# A minibinder against a DUF2513 protein

## The binding face

We began with a helical minibinder of 67 residues, its second and third helices lying across strands and loops of the target, a DUF2513 domain-containing protein from Bacillales.

Target sequence: MKRDMEIVRGMLLEFASGEGRTSFNTVIEEDKVYIYHLKIMREAGLIDYKESGYKGGMVLLDIPTLTWFGNDYLDTVANESVWSRTKAGLKEKGFELSGVPFQVLKDYAAFQLKQFMGIE

Starting design: SDEEEARRLIEKVESDPSYPKPAFAIAKELRRIIDKGSDSEKAKRRLKRALENYKDLLEEIEEEAAQ

In silico complex, binder last:
């Protein structure tokens, strides 16, 4: 299973608004994808959550919260124009989102945000 | 209907403070889905999926409590 940065961004937007899933069936593919992203996002320091595991399922005790770093990343990529320009600019340079390390994506998105805001 | 069943299960858990935290977390999820509304087919599928998870997990939680 591979990291999908569109899914990551979408999940951060959900959590920031107090929405998102908290119960999962661990044999359903859609739930496995969501759980995978929960785990790597917590590992990366973007979110925090506590879970309880069961034979056929998993439950989060509440909607995940964004860390300081997670909020900072989301603030960079939440604007639709900035995100759209980030994706288009990477594509023009011969990269897809799946082929870019996170720190490089974050730095490029930050550059696009600064350009969008008119900051030199 | 799925909403009627979900509300019944929410009330069952919320009326009994002896349920552990995961049971209340599931009830909270069902309530969030219902309160947001279910006008789309996506929302209906989300409610149905969550309700199925709730039933399976609540049964497992109750079995652990009986040990």
């Amino acid at each position: 299973m591979k990291r999908d940065m569109e899914i990551v961004r979408g999940m951060l937007l959900e959590f920031a608004s107090g929405e998102g899933r908290t119960s999962f069936n661990t044999v359903i593919e859609e739930d496995k994808v969501y759980i995978y992203h929960l785990k790597i996002m917590r590992e990366a320091g973007l979110i925090d959550y506590k879970e309880s595991g069961y034979k056929g399922g998993m439950v989060l005790l509440d909607i995940p919260t964004l860390t300081w770093f997670g909020n900072d990343y989301l603030d960079t990529v939440a604007n639709e124009s900035v995100w759209s320009r980030t994706k288009a600019g990477l594509k023009e340079k011969g990269f897809e989102l799946s082929g870019v390390p996170f720190q490089v994506l974050k730095d490029y998105a930050a550059f696009q945000l600064k350009q969008f805001m008119g900051i030199e | 209907s799925d909403e009627e069943e979900a509300r019944r299960l929410i009330e069952k858990v919320e009326s009994d403070p002896s349920y552990p935290k995961p049971a209340f977390a599931i009830a909270k999820e069902l309530r969030r889905i219902i309160d947001k509304g279910s006008d789309s087919e996506k929302a209906k599928r989300r409610l149905k999926r969550a309700l199925e998870n709730y039933k399976d997990l609540l049964e497992e939680i109750e079995e652990e409590a009986a040990q």

All structures and outcomes here were computed from predictions of the interface, and none was measured.

On helix 2, the binder's P22, A25 and I26 covered a hydrophobic patch around the target's V59 and L61. Further along, binder E29 and R32 formed hydrogen bonds near target T22, while binder K28 and K36 paired with target D62 and E19. Helix 3 ran past the target's G20 and R21 and brought the binder's L57, E60 and I61 against target Y54.

Each design was made by mutating the best binder so far, which we will call the incumbent.

## Along the target's strands and loops

The first design changed L to E at position 57, and checked in silico, it looked like a large downgrade. The leucine had rested against the target's Y54, G57 and V59, whereas the glutamate variant could not be placed reliably. Pushing a charge into this largely nonpolar patch was probably too costly.

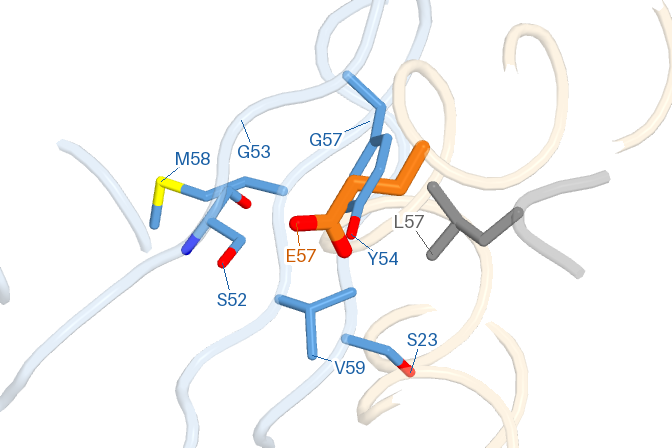
L to E at position 57, overlaid on the earlier pose near target Y54, G57 and V59, with the old side chain gray, the new one orange and target residues blue. Dashes in these pictures mark polar contacts in a single prediction; some don't hold up in repeat predictions, and the text doesn't count them.

Scoring K to N at position 36 suggested poorer binding. The lysine had lain against target E19 and formed a salt bridge with it, but the shorter, neutral asparagine hardly reached it. Elsewhere, binder P22 left target Y54, and binder R46 and N53 lost their hydrogen bonds to the target backbone.

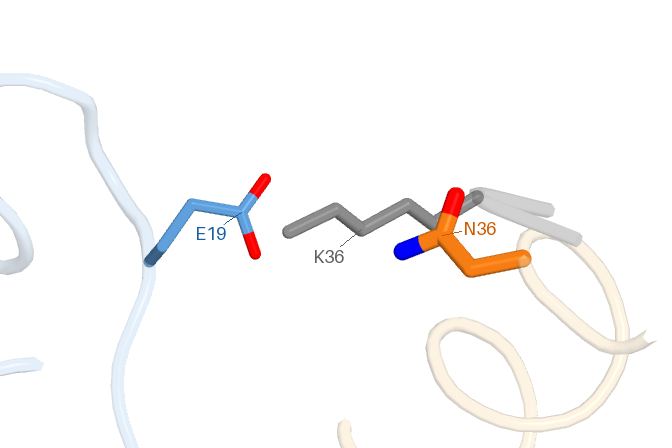
K to N at position 36, beside target E19.

Consider E to F at position 29 with D to N at position 35, a pair predicted to worsen binding greatly. Binder E29 had hydrogen-bonded to the backbone of target T22 and S23 and to the S23 side chain, while binder D35 had no lasting contact. No trustworthy pose emerged. Phenylalanine's side chain cannot make those bonds, which made it the likelier cause, though the mutations were not separated.

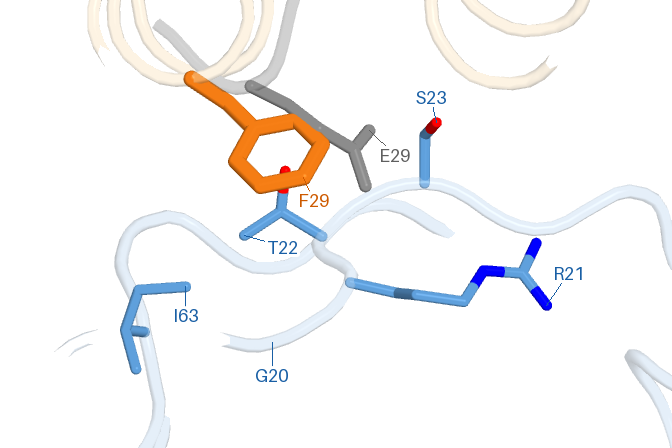
E to F at position 29, near target R21, T22 and S23.

In silico, affinity with P to F at position 22 fell far below the incumbent's. The compact proline had nestled among the target's S52, Y54, V59 and L61. With phenylalanine, the binder's placement became uncertain, perhaps because the ring was too bulky for that spot.

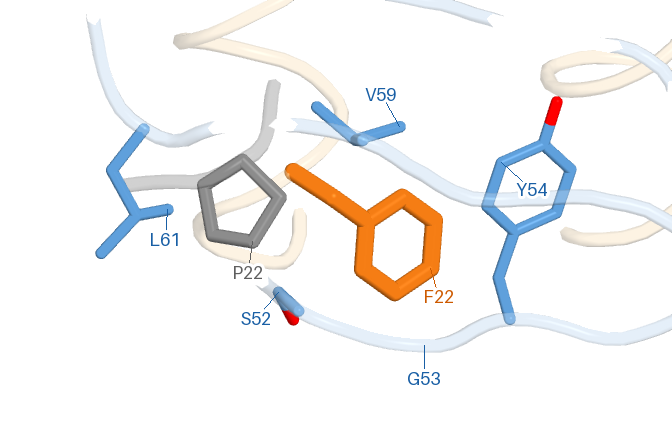
P to F at position 22, among target S52, Y54, V59 and L61.

After E to L at position 29, predicted affinity was much lower, and the binder found no convincing position. Leucine has roughly glutamate's bulk but cannot reproduce its hydrogen bonds to target T22 and S23, which suggested that filling the space was not enough.

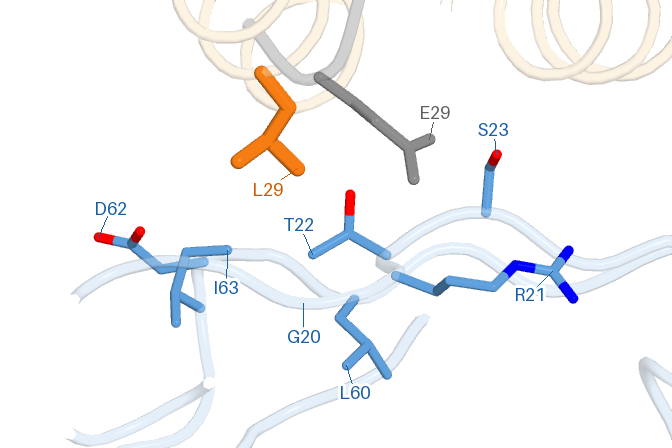
E to L at position 29, near target T22, S23 and I63.

Checked in silico, N to L at position 53 looked like a wash, so the incumbent stayed. The asparagine had bonded to the backbone of target S23 and touched target F24. Leucine instead lay against the target's S23, F24 and N25, while binder R46 lost its bond to target G20. Broader packing may have offset the missing hydrogen bonds.

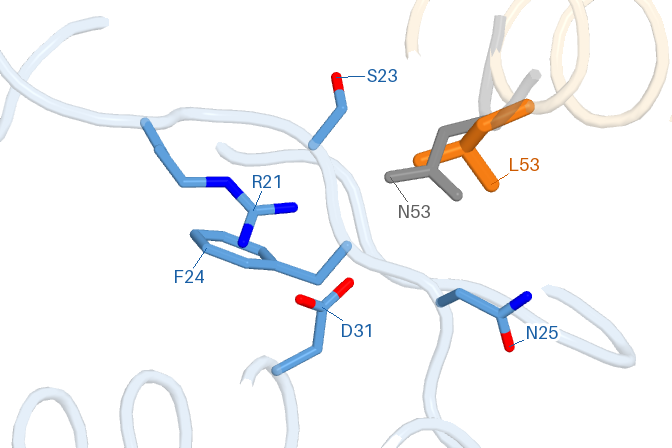
N to L at position 53, beside target S23, F24 and N25.

Scoring E to D at position 29 suggested far poorer binding, with no dependable pose. Aspartate keeps the charge but is one carbon shorter, so the bonds to target T22 and S23 probably depended on glutamate's reach as well.

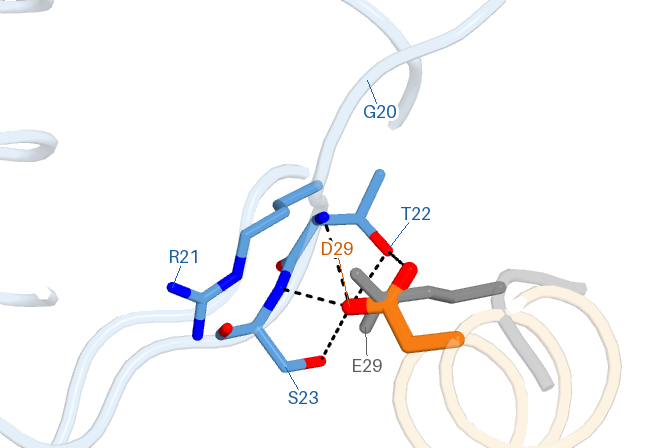
E to D at position 29, facing target G20 through S23.

## The loops around target K55 and R21

Consider D to Y at position 56, which was predicted to improve binding. The aspartate had made no persistent contact. Tyrosine hydrogen-bonded to the backbone of target K55 and leaned on target G56, although binder E60 gave up its packing and backbone bond at that lysine. The longer side chain apparently bridged a gap to the loop, and this design became the incumbent.

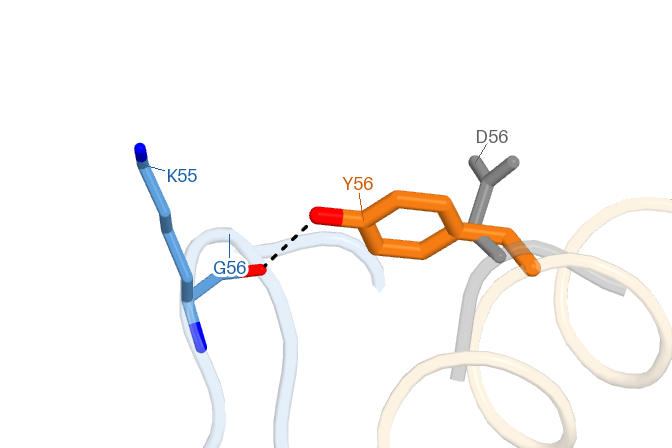
D to Y at position 56, beside target K55 and G56.

In silico, affinity with K to E at position 21 and R to H at position 46 improved over the incumbent's. At position 21, glutamate settled against target L61, which lysine had only grazed. At position 46, a hydrogen bond to the backbone of target G20 gave way to packing against target R21, where a mostly neutral ring may be more welcome than another positive charge.

Nearby, binder K28 and R32 gained bonds to the backbone of target L61 and G20, respectively, and binder I26 met target S23, while binder P22 and L57 shed some packing. Neither mutation could be credited alone, and both were carried forward.

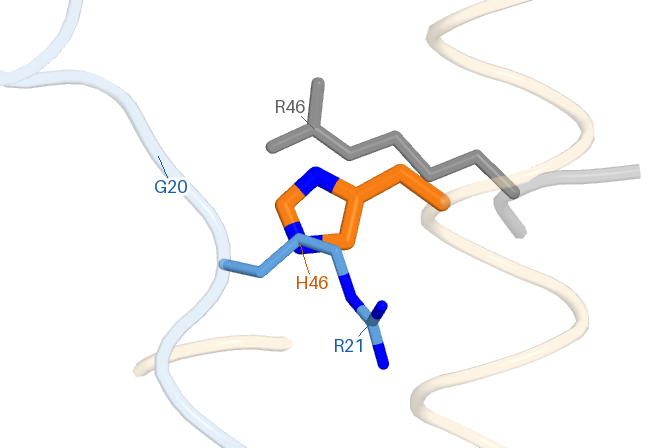
R to H at position 46, beside target G20 and R21.

After E to D at position 29 was repeated on this new incumbent, predicted affinity was again much lower. The glutamate had still been bonded to target T22 and S23, and shortening it left the pose unresolved. The gains elsewhere evidently could not compensate.

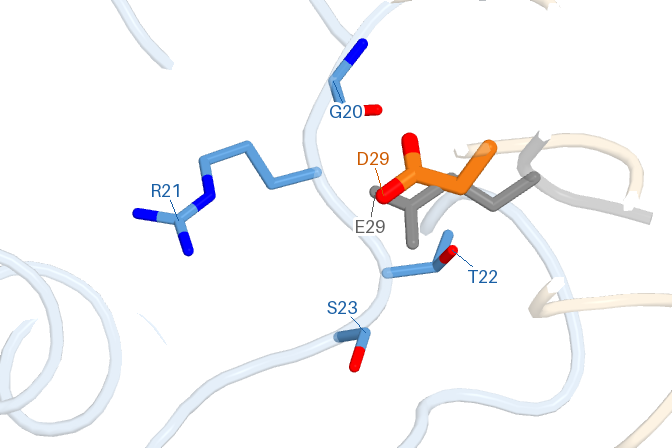
E to D at position 29, near target G20, R21, T22 and S23.

Checked in silico, H to M at position 46 looked like a large downgrade. Methionine lost histidine's contact with target R21 and merely brushed target G20, and binder R32 lost its bond to the G20 backbone. The flat ring may have suited the target's arginine in a way that a flexible chain did not.

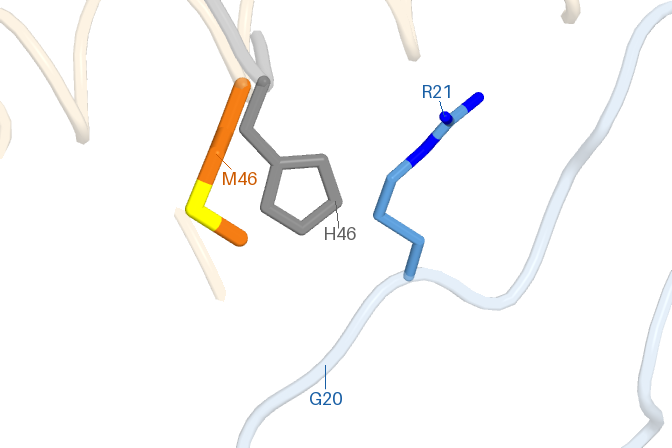
H to M at position 46, beside target G20 and R21.

Scoring E to Y at position 21 with H to E at position 46 suggested far poorer binding. Tyrosine kept the contact with target L61, but the new glutamate did not engage target R21, despite their opposite charges. Binder R49 and L57 gained packing, while the recently acquired contacts of binder I26, K28 and R32 disappeared. The methionine result cast suspicion on the loss of histidine, but the tyrosine could also have contributed.

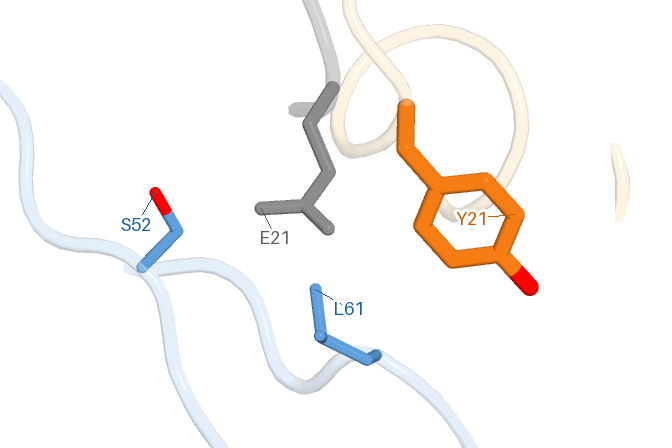
E to Y at position 21, near target S52 and L61.

## The face of helix 2

Consider R to I at position 32, which was predicted to worsen binding sharply. The arginine had bonded to the backbone of target G20 and lain against target I63. With isoleucine, the complex could not be modelled with confidence, plausibly because a short, nonpolar side chain could not serve both roles.

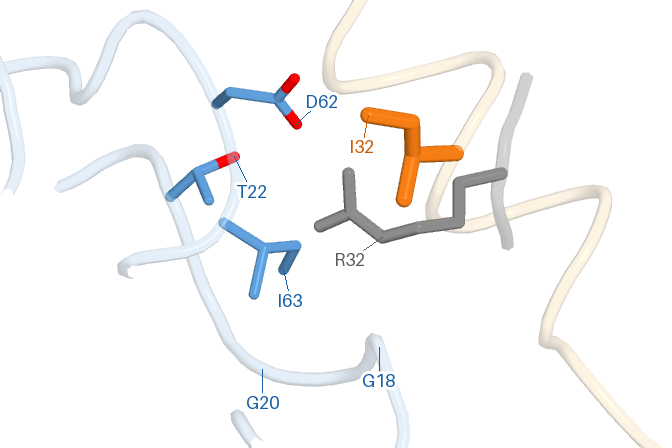
R to I at position 32, overlaid on the earlier pose near target G20, T22 and I63.

In silico, affinity with P to L at position 22 declined relative to the incumbent's. Leucine kept proline's contact with target V59 and added target S52, and binder R45 gained a salt bridge to target E30. These contacts did not explain the decline. Since phenylalanine had also fared poorly, proline's small size or rigid backbone may have mattered.

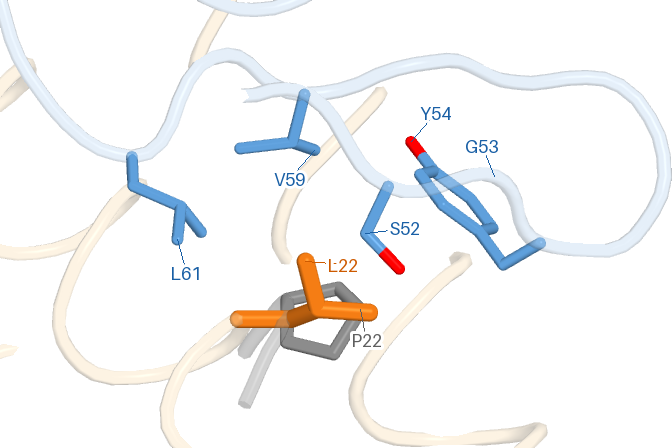
P to L at position 22, among target S52, Y54, V59 and L61.

After R to K at position 32, predicted affinity was much lower, and no reliable pose remained. Keeping the positive charge was therefore insufficient. As the isoleucine design had hinted, spanning target G20 and I63 seemed to require arginine's length and broad hydrogen-bonding tip.

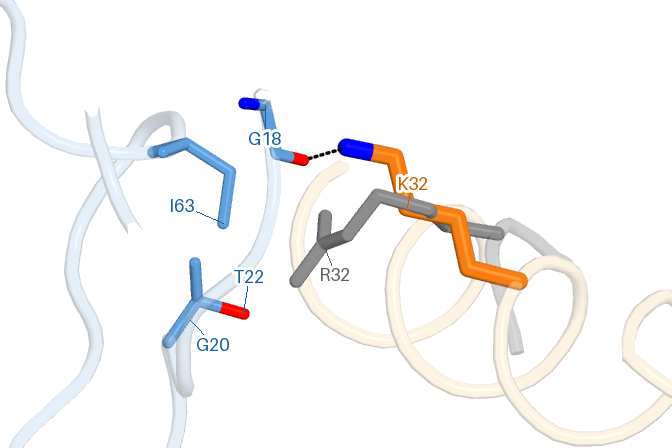
R to K at position 32, near target G20, T22 and I63.

Checked in silico, E to Y at position 29 looked like a severe downgrade. Tyrosine rested on target R21 and S23 but made none of glutamate's hydrogen bonds. Binder P22 and E60 gained contacts, while binder K28 lost its bond to target L61 and binder N53 its packing against target S23. Packing again seemed a poor substitute for the polar network.

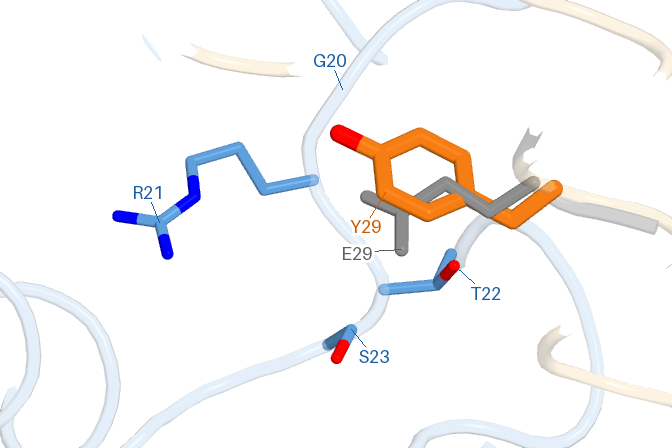
E to Y at position 29, facing target R21, T22 and S23.

## The periphery and the polar centre

Scoring E to Y at position 60 suggested better binding. In the incumbent, the glutamate only skimmed target K55, whereas tyrosine lay against both Y54 and K55 of the target. Its ring probably offered a good surface for the neighbouring aromatic group and the lysine's hydrocarbon stem. This design became the incumbent.

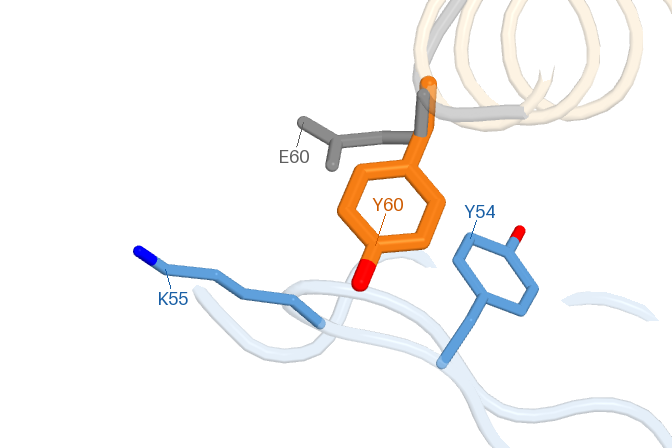
E to Y at position 60, beside target Y54 and K55.

Consider I to L at position 34, which was predicted to worsen binding. Neither residue made sustained contact with the target, yet binder A25 came away from target L61. The effect was presumably indirect, perhaps through a change in the binder's internal packing.

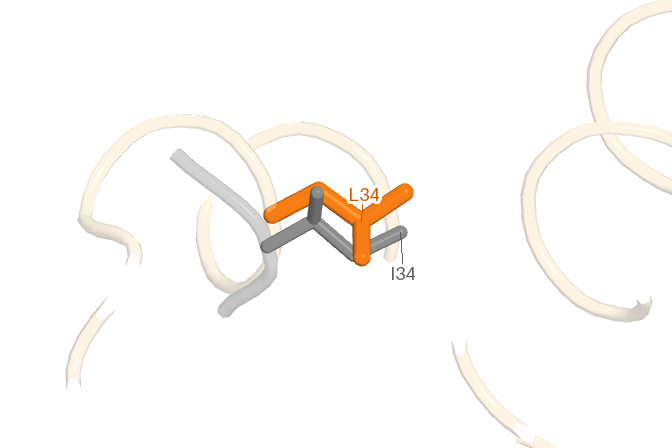
I to L at position 34, with no target residue close enough to be drawn.

In silico, affinity with E to N at position 29 and R to H at position 49 dropped far below the incumbent's. Asparagine hydrogen-bonded to target T22 and the backbone of target L60, abandoning glutamate's hold on the T22 and S23 backbone. Histidine removed a like-charge encounter with target R21, but also arginine's salt bridges to target E30 and D31.

The pose shifted. Binder P22 and A25 left target V59, and new contacts appeared, including one between the binder's own Y54 and target T22. Either mutation, or both, could have been responsible, and neither was kept.

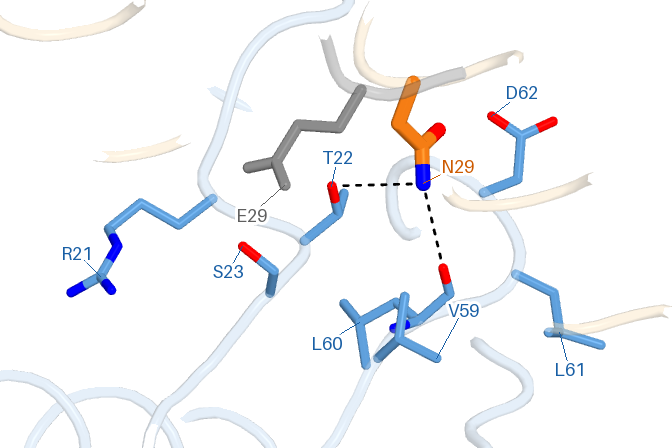
E to N at position 29, near target T22, S23 and L60.

## The interface as a whole

The best design carried K to E at position 21, R to H at position 46, D to Y at position 56 and E to Y at position 60. It was predicted to bind far better than the starting design, with a confidently modelled interface.

Final design: SDEEEARRLIEKVESDPSYPEPAFAIAKELRRIIDKGSDSEKAKRHLKRALENYKYLLEYIEEEAAQ

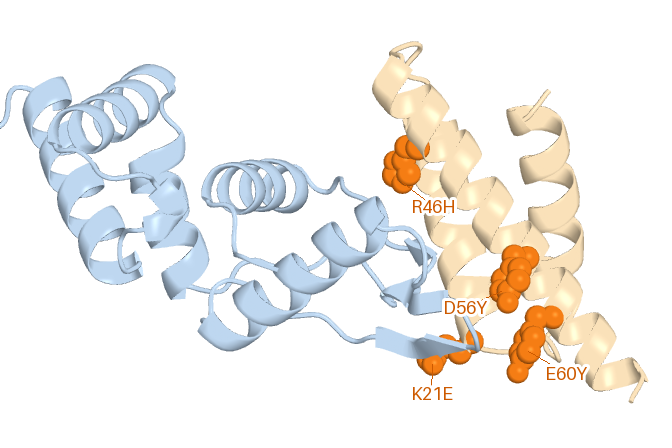
The final complex, with the target pale blue, the binder pale orange and side chains that differ from the start as orange spheres.

On helix 2, the predictions favored glutamate at position 29 to hydrogen-bond with target T22 and S23, and arginine at 32 to reach target G20 and I63. They also preferred proline at 22 against target V59, and lysine at 36 opposite target E19.

On helix 3, they favored histidine at 46 against target R21, kept together with glutamate at 21 on helix 2. Around target Y54 and K55, they favored nonpolar leucine at 57, flanked by tyrosines at 56 and 60, where acidic residues had been making little contact when replaced. Position 53 accepted either asparagine or leucine.

The predictions argued against a negative charge at 57, larger side chains at 22, and assuming that a position off the interface, such as 34, was free to change. Above all, they argued against disturbing binder E29 and R32, where even substitutions that preserved the charge were expected to weaken binding severely.